# Fitting a nanobody to a gammaproteobacterial periplasmic protein

A phenylalanine sits between an asparagine-glycine turn and a glutamine on one strand of the target, a periplasmic protein from Gammaproteobacteria. Further along the chain lies a loop rich in aspartates.

Target sequence: MNQSILFPELEQWQAPSSTITFPAMVNGFQVTCAIRQADLQVLAARVGAEEGHQAPLTLFQALRWQLEEYAEREIIDDAYDDQGWVWISACER

Starting nanobody: QVQLQESGGGLVQPGGSLRLSCAASGTISGLPLLGWYRQAPGKERELVASISNRGKTKYAESVEGRFTISRDNVKNTLYLQMNSLKPEDTAMYYCRDIIGGSWGQGTQVTVSS

Predicted structure:
């Protein structure tokens, strides 16, 4: 295994794009992971975590382990976009 | 932060070939994503090709089938083999540690008859 993947708890809300960004450390290098608010809400509904009104960061924190596992799988699959970001999407195909 | 230096650019006729090299100041083994970008006069810098740590490659549609990216982790060098060059490939070419954000200085490729 030649990859080390760690997730510091440094998530940020990006209001202009309605996204949360959070870092992954891949072999010591910081990779940006991202999820759109709409996808976060869909994933939260799937696990019953959408009770009441919650701020996006609060909802992210409630789902942290699932989101980090998702991001880890995308990193293992080398699923980087053109700027080197890794996206979490609720649209499974 | 890895320092990067490109070489291999030049003037070439349409249909010709060039091989660009990007020498790194340190090890590139384990770097998650390396790539080549280009910028033609008056245009934005665009990704041409990328290669992951595990060798997964991606190419811009305009160069697929003609360009080949590779990395040599022993020599700490990134390559771009450019075949069947066209005038629209004329640009300054930069290598990049995409995740770390480091850019090379650039090497000019000019395709002109």
């Amino acid at each position: 295994m030649n990859q080390s993947i760690l997730f510091p708890e440094l998530e940020q809300w990006q209001a202009p794009s309605s996204t949360i960004t959070f870092p992954a450390m891949v072999n010591g290098f910081q990779v940006t992971c991202a999820i759109r608010q709409a996808d976060l809400q869909v994933l939260a509904a799937r696990v019953g975590a959408e009770e009441g009104h919650q701020a996006p960061l609060t909802l992210f924190q409630a789902l942290r382990w699932q989101l980090e596992e998702y991001a880890e799988r995308e990193i293992i699959d080398d699923a980087y976009d053109d700027q080197g970001w890794v996206w979490i999407s609720a649209c499974e195909r | 932060q890895v320092q990067l230096q490109e070489s291999g650019g030049g003037l070439v006729q349409p249909g010709g070939s060039l091989r660009l090299s990007c020498a790194a100041s340190g090890t590139i083994s384990g770097l998650p994503l390396l790539g080549w970008y280009r910028q033609a006069p008056g245009k934005e810098r665009e990704l041409v090709a990328s290669i992951s740590n595990r060798g997964k490659t991606k190419y811009a549609e305009s160069v697929e089938g003609r360009f080949t990216i590779s990395r040599d982790n022993v020599k700490n060098t990134l390559y771009l083999q450019m075949n069947s060059l066209k005038p629209e490939d004329t640009a300054m070419y930069y290598c990049r540690d995409i995740i770390g954000g480091s850019w090379g200085q650039g090497t000019q490729v000019t395709v002109s008859s």

Every structure and binding effect here came from computation, not measurement. A script chose the substitutions, always in the binder, and each mutant was compared with the incumbent, the best design up to then. Residues are numbered sequentially along each chain, not by an antibody scheme.

## Proline 32 to aspartate, isoleucine 99 to valine

The starting nanobody had no reliable placement on the target, so neither Pro32 in CDR1 nor Ile99 in CDR3 had known partners. With aspartate and valine introduced, predicted affinity fell. The mutant was equally hard to place, leaving no contacts to explain the drop, and the starting design stayed.

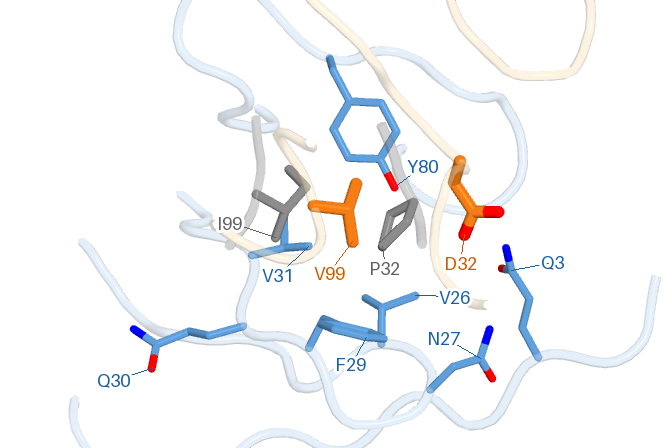
Positions 32 and 99 near target Val26, Phe29 and Tyr80, with the old proline and isoleucine gray, the new aspartate and valine orange, and the target blue. Dashes in these pictures mark polar contacts in a single prediction; the text goes by what most predictions agree on, which may be fewer bonds.

## Glycine 30 to isoleucine, asparagine 53 to glutamine

Gly30 in CDR1 and Asn53 in CDR2 likewise had no assignable contacts. The prediction was that binding would improve with isoleucine and glutamine, and this mutant became the incumbent. A credible complex emerged, with Ile30 grazing the target's Asn27 and Phe29, and Gln53 hydrogen bonding to that same asparagine. Glutamine's longer reach or a less flexible CDR1 could each have helped.

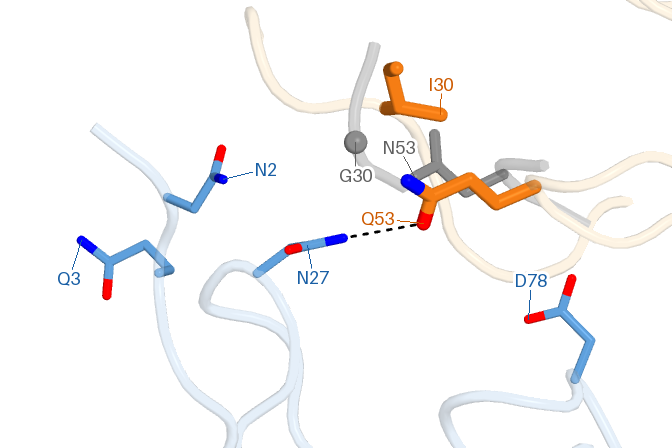
Glycine 30 to isoleucine and asparagine 53 to glutamine, with target Gln3, Asn27 and Asp78.

## Proline 32 to leucine, lysine 56 to arginine

Pro32 rested on the target's Phe29, and Lys56 in CDR2 on its Asp78. The leucine and arginine pair was predicted to benefit binding and was carried forward. Leu32 reached target Val26 as well as Phe29. Arg56 lay against target Asp78 and Ala79 and hydrogen bonded to the Asp77 backbone. Fuller hydrophobic cover and the added polar contact plausibly outweighed the binder's Arg54 slipping off target Ile76.

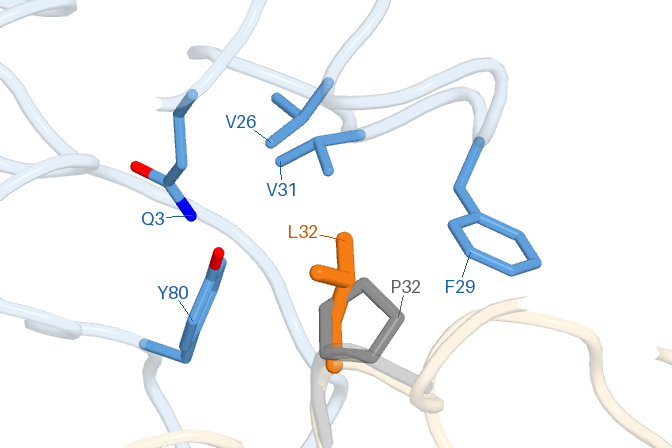
Proline 32 to leucine, with target Val26, Phe29 and Val31.

## Leucine 32 to isoleucine, lysine 58 to glycine

Leu32 covered target Val26 and Phe29, while Lys58 in CDR2 hydrogen bonded to the backbone of target Tyr80. With isoleucine and glycine in place, modelled affinity fell sharply. The binder could no longer be placed with confidence. Glycine removed a hydrogen bond donor and a positive charge beside the acidic loop, though isoleucine's different shape may also have mattered.

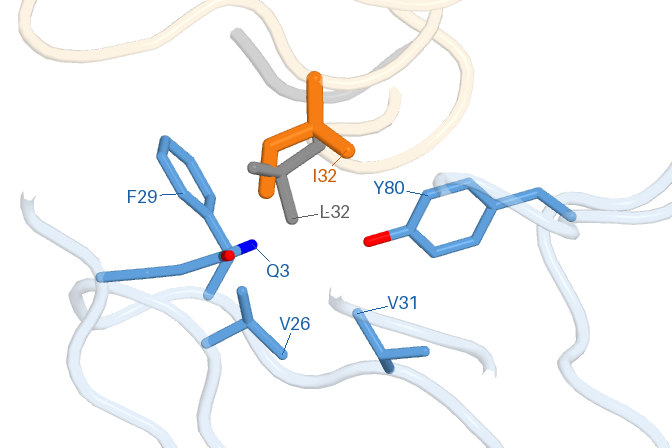
Leucine 32 to isoleucine, with target Val26, Phe29 and Tyr80.

## Leucine 32 to isoleucine, leucine 33 to phenylalanine

These CDR1 neighbours had different partners, Leu32 meeting target Val26 and Phe29, and Leu33 target Tyr80. Binding was expected to weaken greatly on replacing both. No dependable complex remained. Since the pair stayed hydrophobic, shape was the likelier problem, whether from early branching at 32 or a ring at 33.

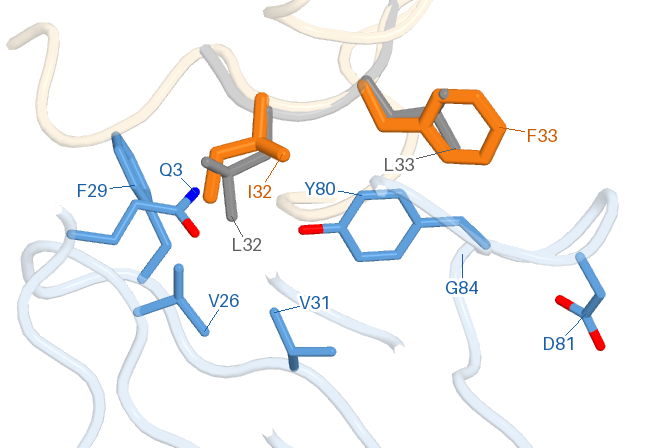
Leucine 32 to isoleucine and leucine 33 to phenylalanine, overlaid on the incumbent's pose with target Phe29 and Tyr80.

## Leucine 32 to isoleucine, arginine 54 to glycine

Leu32 again started on target Val26 and Phe29. Arg54 in CDR2 hydrogen bonded to the target's Ile76 backbone, lay against its Asp78, and bonded to that aspartate through its own backbone.

The mutant was predicted to be strongly detrimental. Ile32 kept both partners and added target Tyr80, but the binder's Ile99 lost that tyrosine. Gly54 retained only the backbone bond. Either disturbed packing around the tyrosine or the missing arginine side chain could account for the loss.

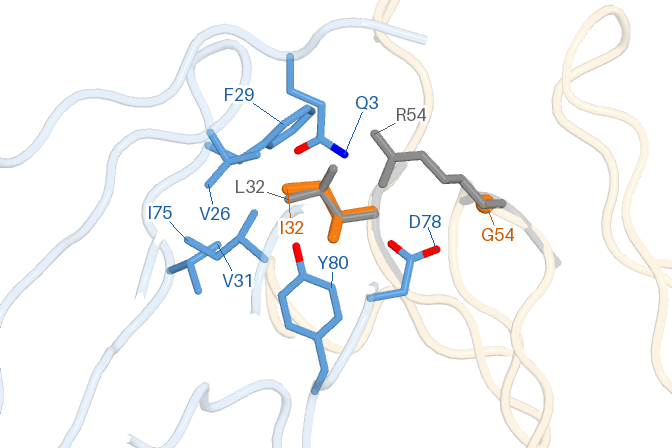
Leucine 32 to isoleucine and arginine 54 to glycine, with target Phe29, Asp78 and Tyr80.

## Arginine 54 to tyrosine, arginine 56 to aspartate

Together these arginines engaged the target from Ile76 to Ala79. With tyrosine and aspartate introduced, computed affinity dropped steeply. The binder's position became uncertain. Removing both positive charges and adding a negative one beside target Asp77 and Asp78 probably made the surfaces a poor electrostatic match.

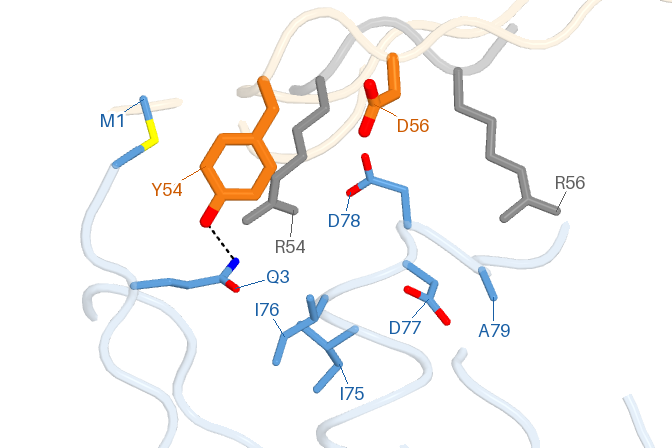
Arginine 54 to tyrosine and arginine 56 to aspartate, with target Ile76, Asp77 and Asp78.

## Threonine 27 to alanine, arginine 54 to asparagine

Thr27 in CDR1 only brushed target Phe29, whereas Arg54 held target Ile76 and Asp78. Binding was predicted to improve with alanine and asparagine, and this mutant took over as incumbent.

Asn54 gave up target Ile76 but kept the packing and backbone bond to Asp78, adding a side-chain hydrogen bond there. Ala27 had no lasting contact, yet the binder's Ile28 now met target Phe29, and its Ser29 bonded to the backbone of target Asn27. A short amide seemed to suit the aspartate, although the reseated CDR1 may have contributed as much.

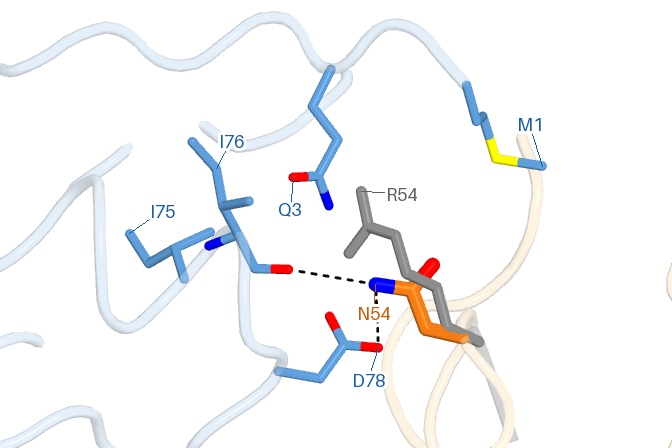
Arginine 54 to asparagine, with target Ile76 and Asp78.

## Serine 29 to glutamine, leucine 31 to phenylalanine

In CDR1, Ser29 bonded to the target's Asn27 backbone and Leu31 leaned on its Phe29. The larger pair came out as likely detrimental to binding. Both new residues lay against target Phe29, but the serine's hydrogen bond was gone, as was the contact of binder Ile99 with target Gly84. Extra bulk apparently did not repay those losses.

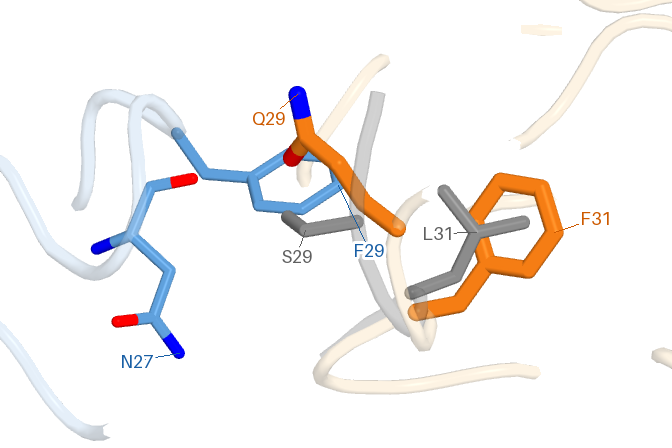
Serine 29 to glutamine and leucine 31 to phenylalanine, with target Asn27 and Phe29.

## Glutamine 53 to isoleucine, asparagine 54 to phenylalanine

Gln53 by now only skimmed target Gln3, Asn27 and Asp78, while Asn54 was bonded to Asp78. With both amides replaced, predicted affinity fell a long way. The nanobody docked differently, with Ile53 on target Leu43 and Arg46, and Phe54 among target residues including Val42, Leu43 and Ile88. A greasy CDR2 tip presumably suited the aspartate poorly, and its new contacts did not compensate.

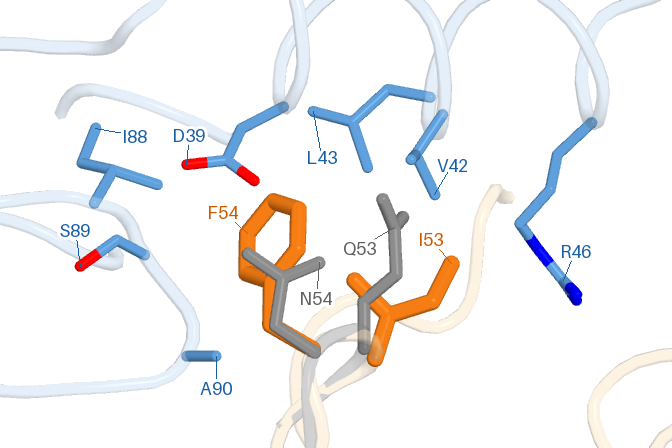
Glutamine 53 to isoleucine and asparagine 54 to phenylalanine, superposed on the mutant's pose with target Val42, Leu43 and Arg46.

## Isoleucine 30 to valine, isoleucine 98 to tyrosine

Ile30 made glancing contact with target Phe29, and Ile98 in CDR3 rested on target Gln83. Binding was expected to be much weaker with valine and tyrosine. No reliable pose survived. Tyrosine was the more drastic change and may have crowded the loop, but the valine could not be cleared.

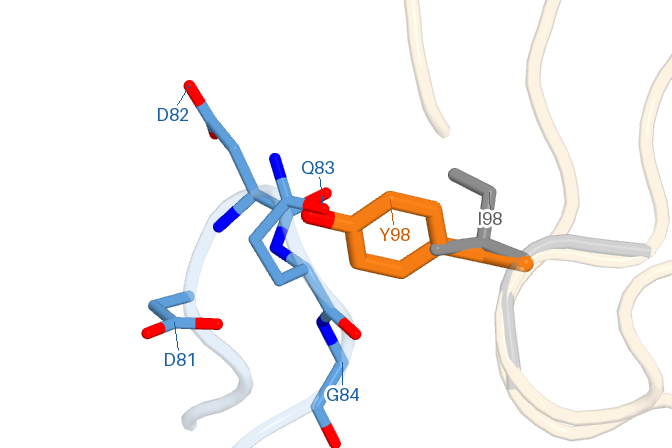
Isoleucine 98 to tyrosine, overlaid on the incumbent's pose with target Asp82, Gln83 and Gly84.

## Glutamine 53 to serine, arginine 96 to histidine

Gln53 lightly touched target Gln3, Asn27 and Asp78, and Arg96 in CDR3 had no persistent partner. This pair was predicted to harm binding severely. Yet Ser53 gained a hydrogen bond to target Asp78, and His96 stayed clear of the target, so the contacts did not explain the result. Arg96 might have supplied useful charge or supported CDR3.

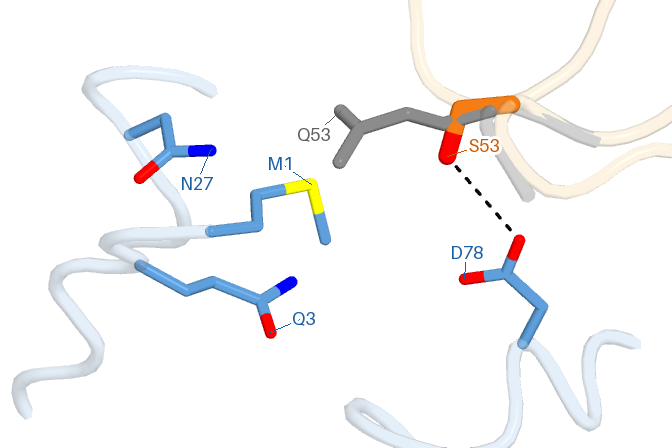
Glutamine 53 to serine, with target Gln3, Asn27 and Asp78.

## Serine 29 to isoleucine, serine 52 to lysine

Both serines made hydrogen bonds, Ser29 to the target's Asn27 backbone and Ser52 in CDR2 to its Asp78. With isoleucine and lysine introduced, modelled affinity plunged. The complex became ill defined. Isoleucine has no hydroxyl to offer, and lysine, despite its complementary charge, may have been too long for the serine's place.

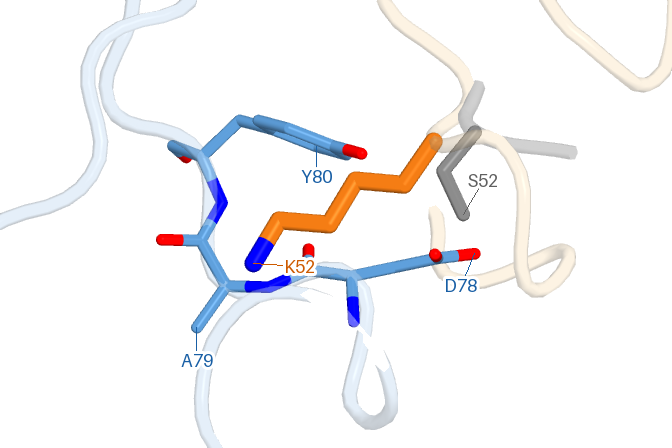
Serine 52 to lysine, overlaid on the incumbent's pose with target Asp78, Ala79 and Tyr80.

## Leucine 32 to tyrosine, arginine 56 to proline

Leu32 sat on target Val26 and Phe29, while Arg56 bonded to the target's Asp77 backbone and touched Ala79. The prediction was that tyrosine and proline would weaken binding drastically. The mutant had no trustworthy placement. Proline could not donate that bond and may have distorted CDR2, while tyrosine may have overfilled the leucine's space.

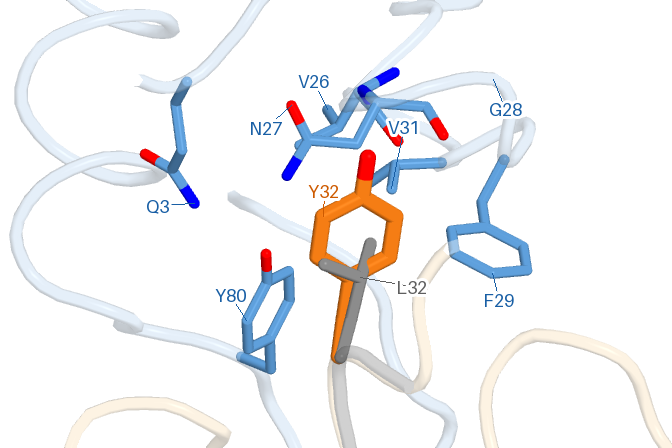
Leucine 32 to tyrosine, overlaid on the incumbent's pose with target Val26, Phe29 and Tyr80.

## Leucine 32 to valine, isoleucine 99 to methionine

Leu32 covered target Val26 and Phe29, and Ile99 nestled against target Val31, Tyr80 and Gly84. These conservative substitutions were computed to be highly detrimental. No convincing pose was found. Valine's shorter reach or methionine's flexibility may have loosened the hydrophobic fit.

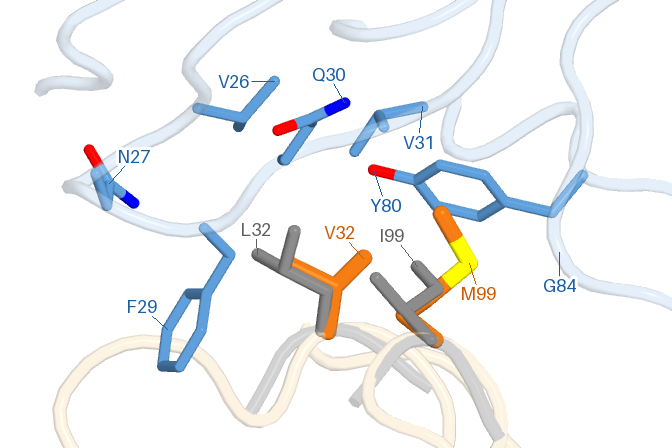
Leucine 32 to valine and isoleucine 99 to methionine, overlaid on the incumbent's pose with target Phe29, Val31 and Tyr80.

## Glutamine 53 to arginine, isoleucine 98 to phenylalanine

Gln53 had only fringe contacts with target Gln3, Asn27 and Asp78, and Ile98 lay on target Gln83. With arginine and phenylalanine in place, predicted affinity fell heavily. The binder again lacked a settled position. This echoed the earlier aromatic at 98, though neither was tested alone, and added positive charge was evidently not enough.

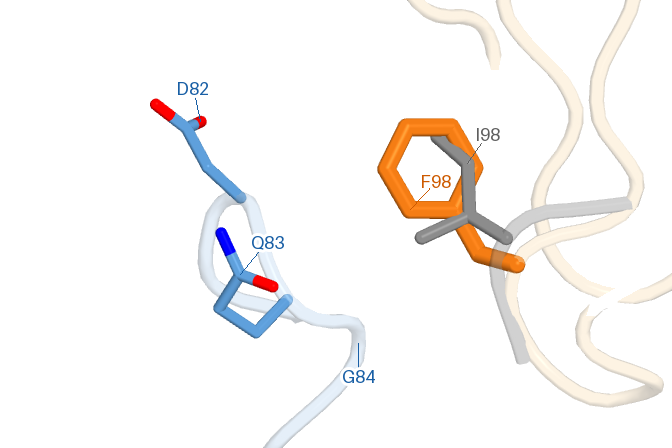
Isoleucine 98 to phenylalanine, overlaid on the incumbent's pose with target Asp82, Gln83 and Gly84.

## Alanine 27 to threonine, leucine 32 to phenylalanine

Ala27 had no regular contact, while Leu32 lay on target Val26 and Phe29. Binding was expected to weaken markedly with threonine and phenylalanine. The docking became unreliable. Earlier incumbents had docked with Thr27, which made the ring at 32 the stronger suspect.

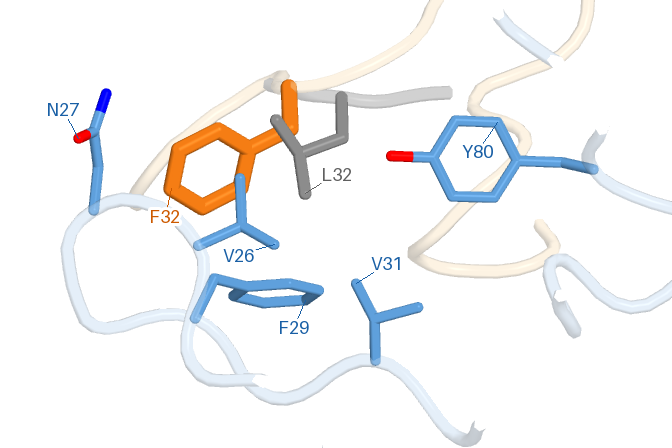
Leucine 32 to phenylalanine, with target Val26, Phe29 and Val31.

## Serine 29 to valine, leucine 33 to serine

Ser29 bonded to the target's Asn27 backbone, and Leu33 rested on its Tyr80. The pair was predicted to be very damaging to binding. No clear pose emerged, plausibly because a hydrogen-bonding position had become nonpolar and a packing position small and polar.

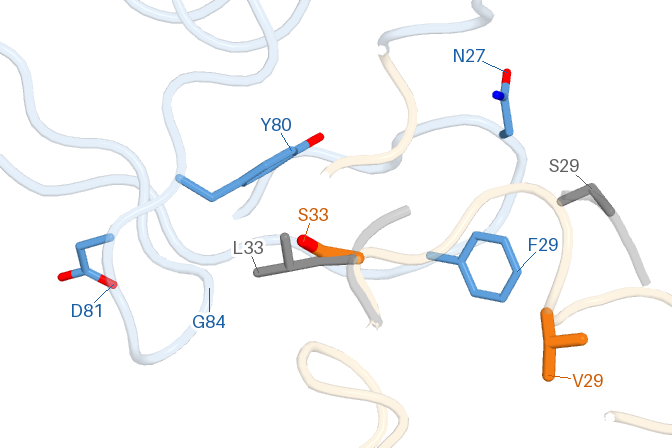
Serine 29 to valine and leucine 33 to serine, overlaid on the incumbent's pose with target Asn27 and Tyr80.

## Isoleucine 30 to serine, asparagine 54 to aspartate

Ile30 grazed target Phe29, and Asn54 hydrogen bonded to target Asp78. With serine and aspartate introduced, computed affinity fell sharply, and the incumbent stayed. The mutant could not be placed reliably. Aspartate kept asparagine's shape but probably set one carboxylate against another, while serine may have unsettled CDR1.

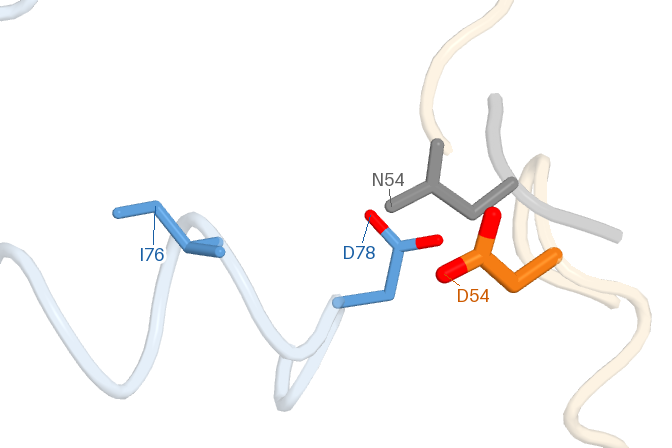
Asparagine 54 to aspartate, with target Ile76 and Asp78.

## The best design and what the target wants

The best design carried Ala27, Ile30, Leu32, Gln53, Asn54 and Arg56. It was predicted to bind far better than the start, through a confidently modelled interface.

Final nanobody: QVQLQESGGGLVQPGGSLRLSCAASGAISILLLLGWYRQAPGKERELVASISQNGRTKYAESVEGRFTISRDNVKNTLYLQMNSLKPEDTAMYYCRDIIGGSWGQGTQVTVSS

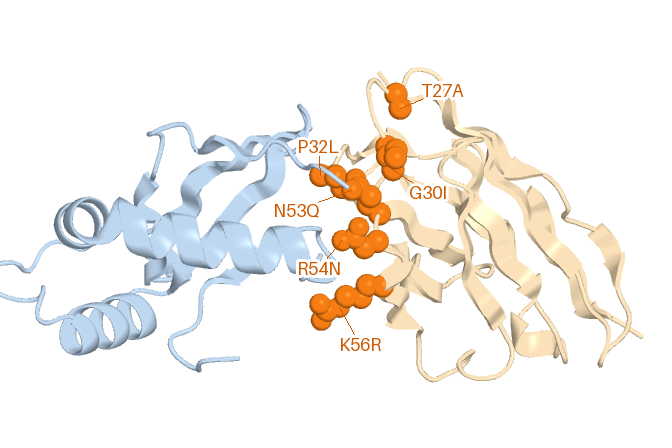
The whole final complex, with the target pale blue, the binder pale orange and the substituted side chains as orange spheres.

The predictions favored aliphatic side chains over the target's hydrophobic residues. The binder's Ile28, Leu31 and Leu32 gathered on target Phe29, with Leu32 also reaching Val26. Its Leu33 and Ile99 shared target Tyr80, while Ile98 met target Gln83 and framework Leu47 met target Asp82.

The polar parts of the site favored hydrogen bond donors of matching length. Binder Ser29 served the target's Asn27 backbone, and Ser52 and Asn54 its Asp78. The longer Arg56 and Lys58 reached the backbones of target Asp77 and Tyr80, respectively, with the lysine also forming a salt bridge to target Asp82.

Because substitutions came in pairs, individual blame remained an inference. Still, the predictions argued against replacing the binder's Leu32, putting rings at 33, 54 or 98, enlarging its serines at 29 and 52, or bringing negative charge to 54 or 56, beside the target's acidic loop.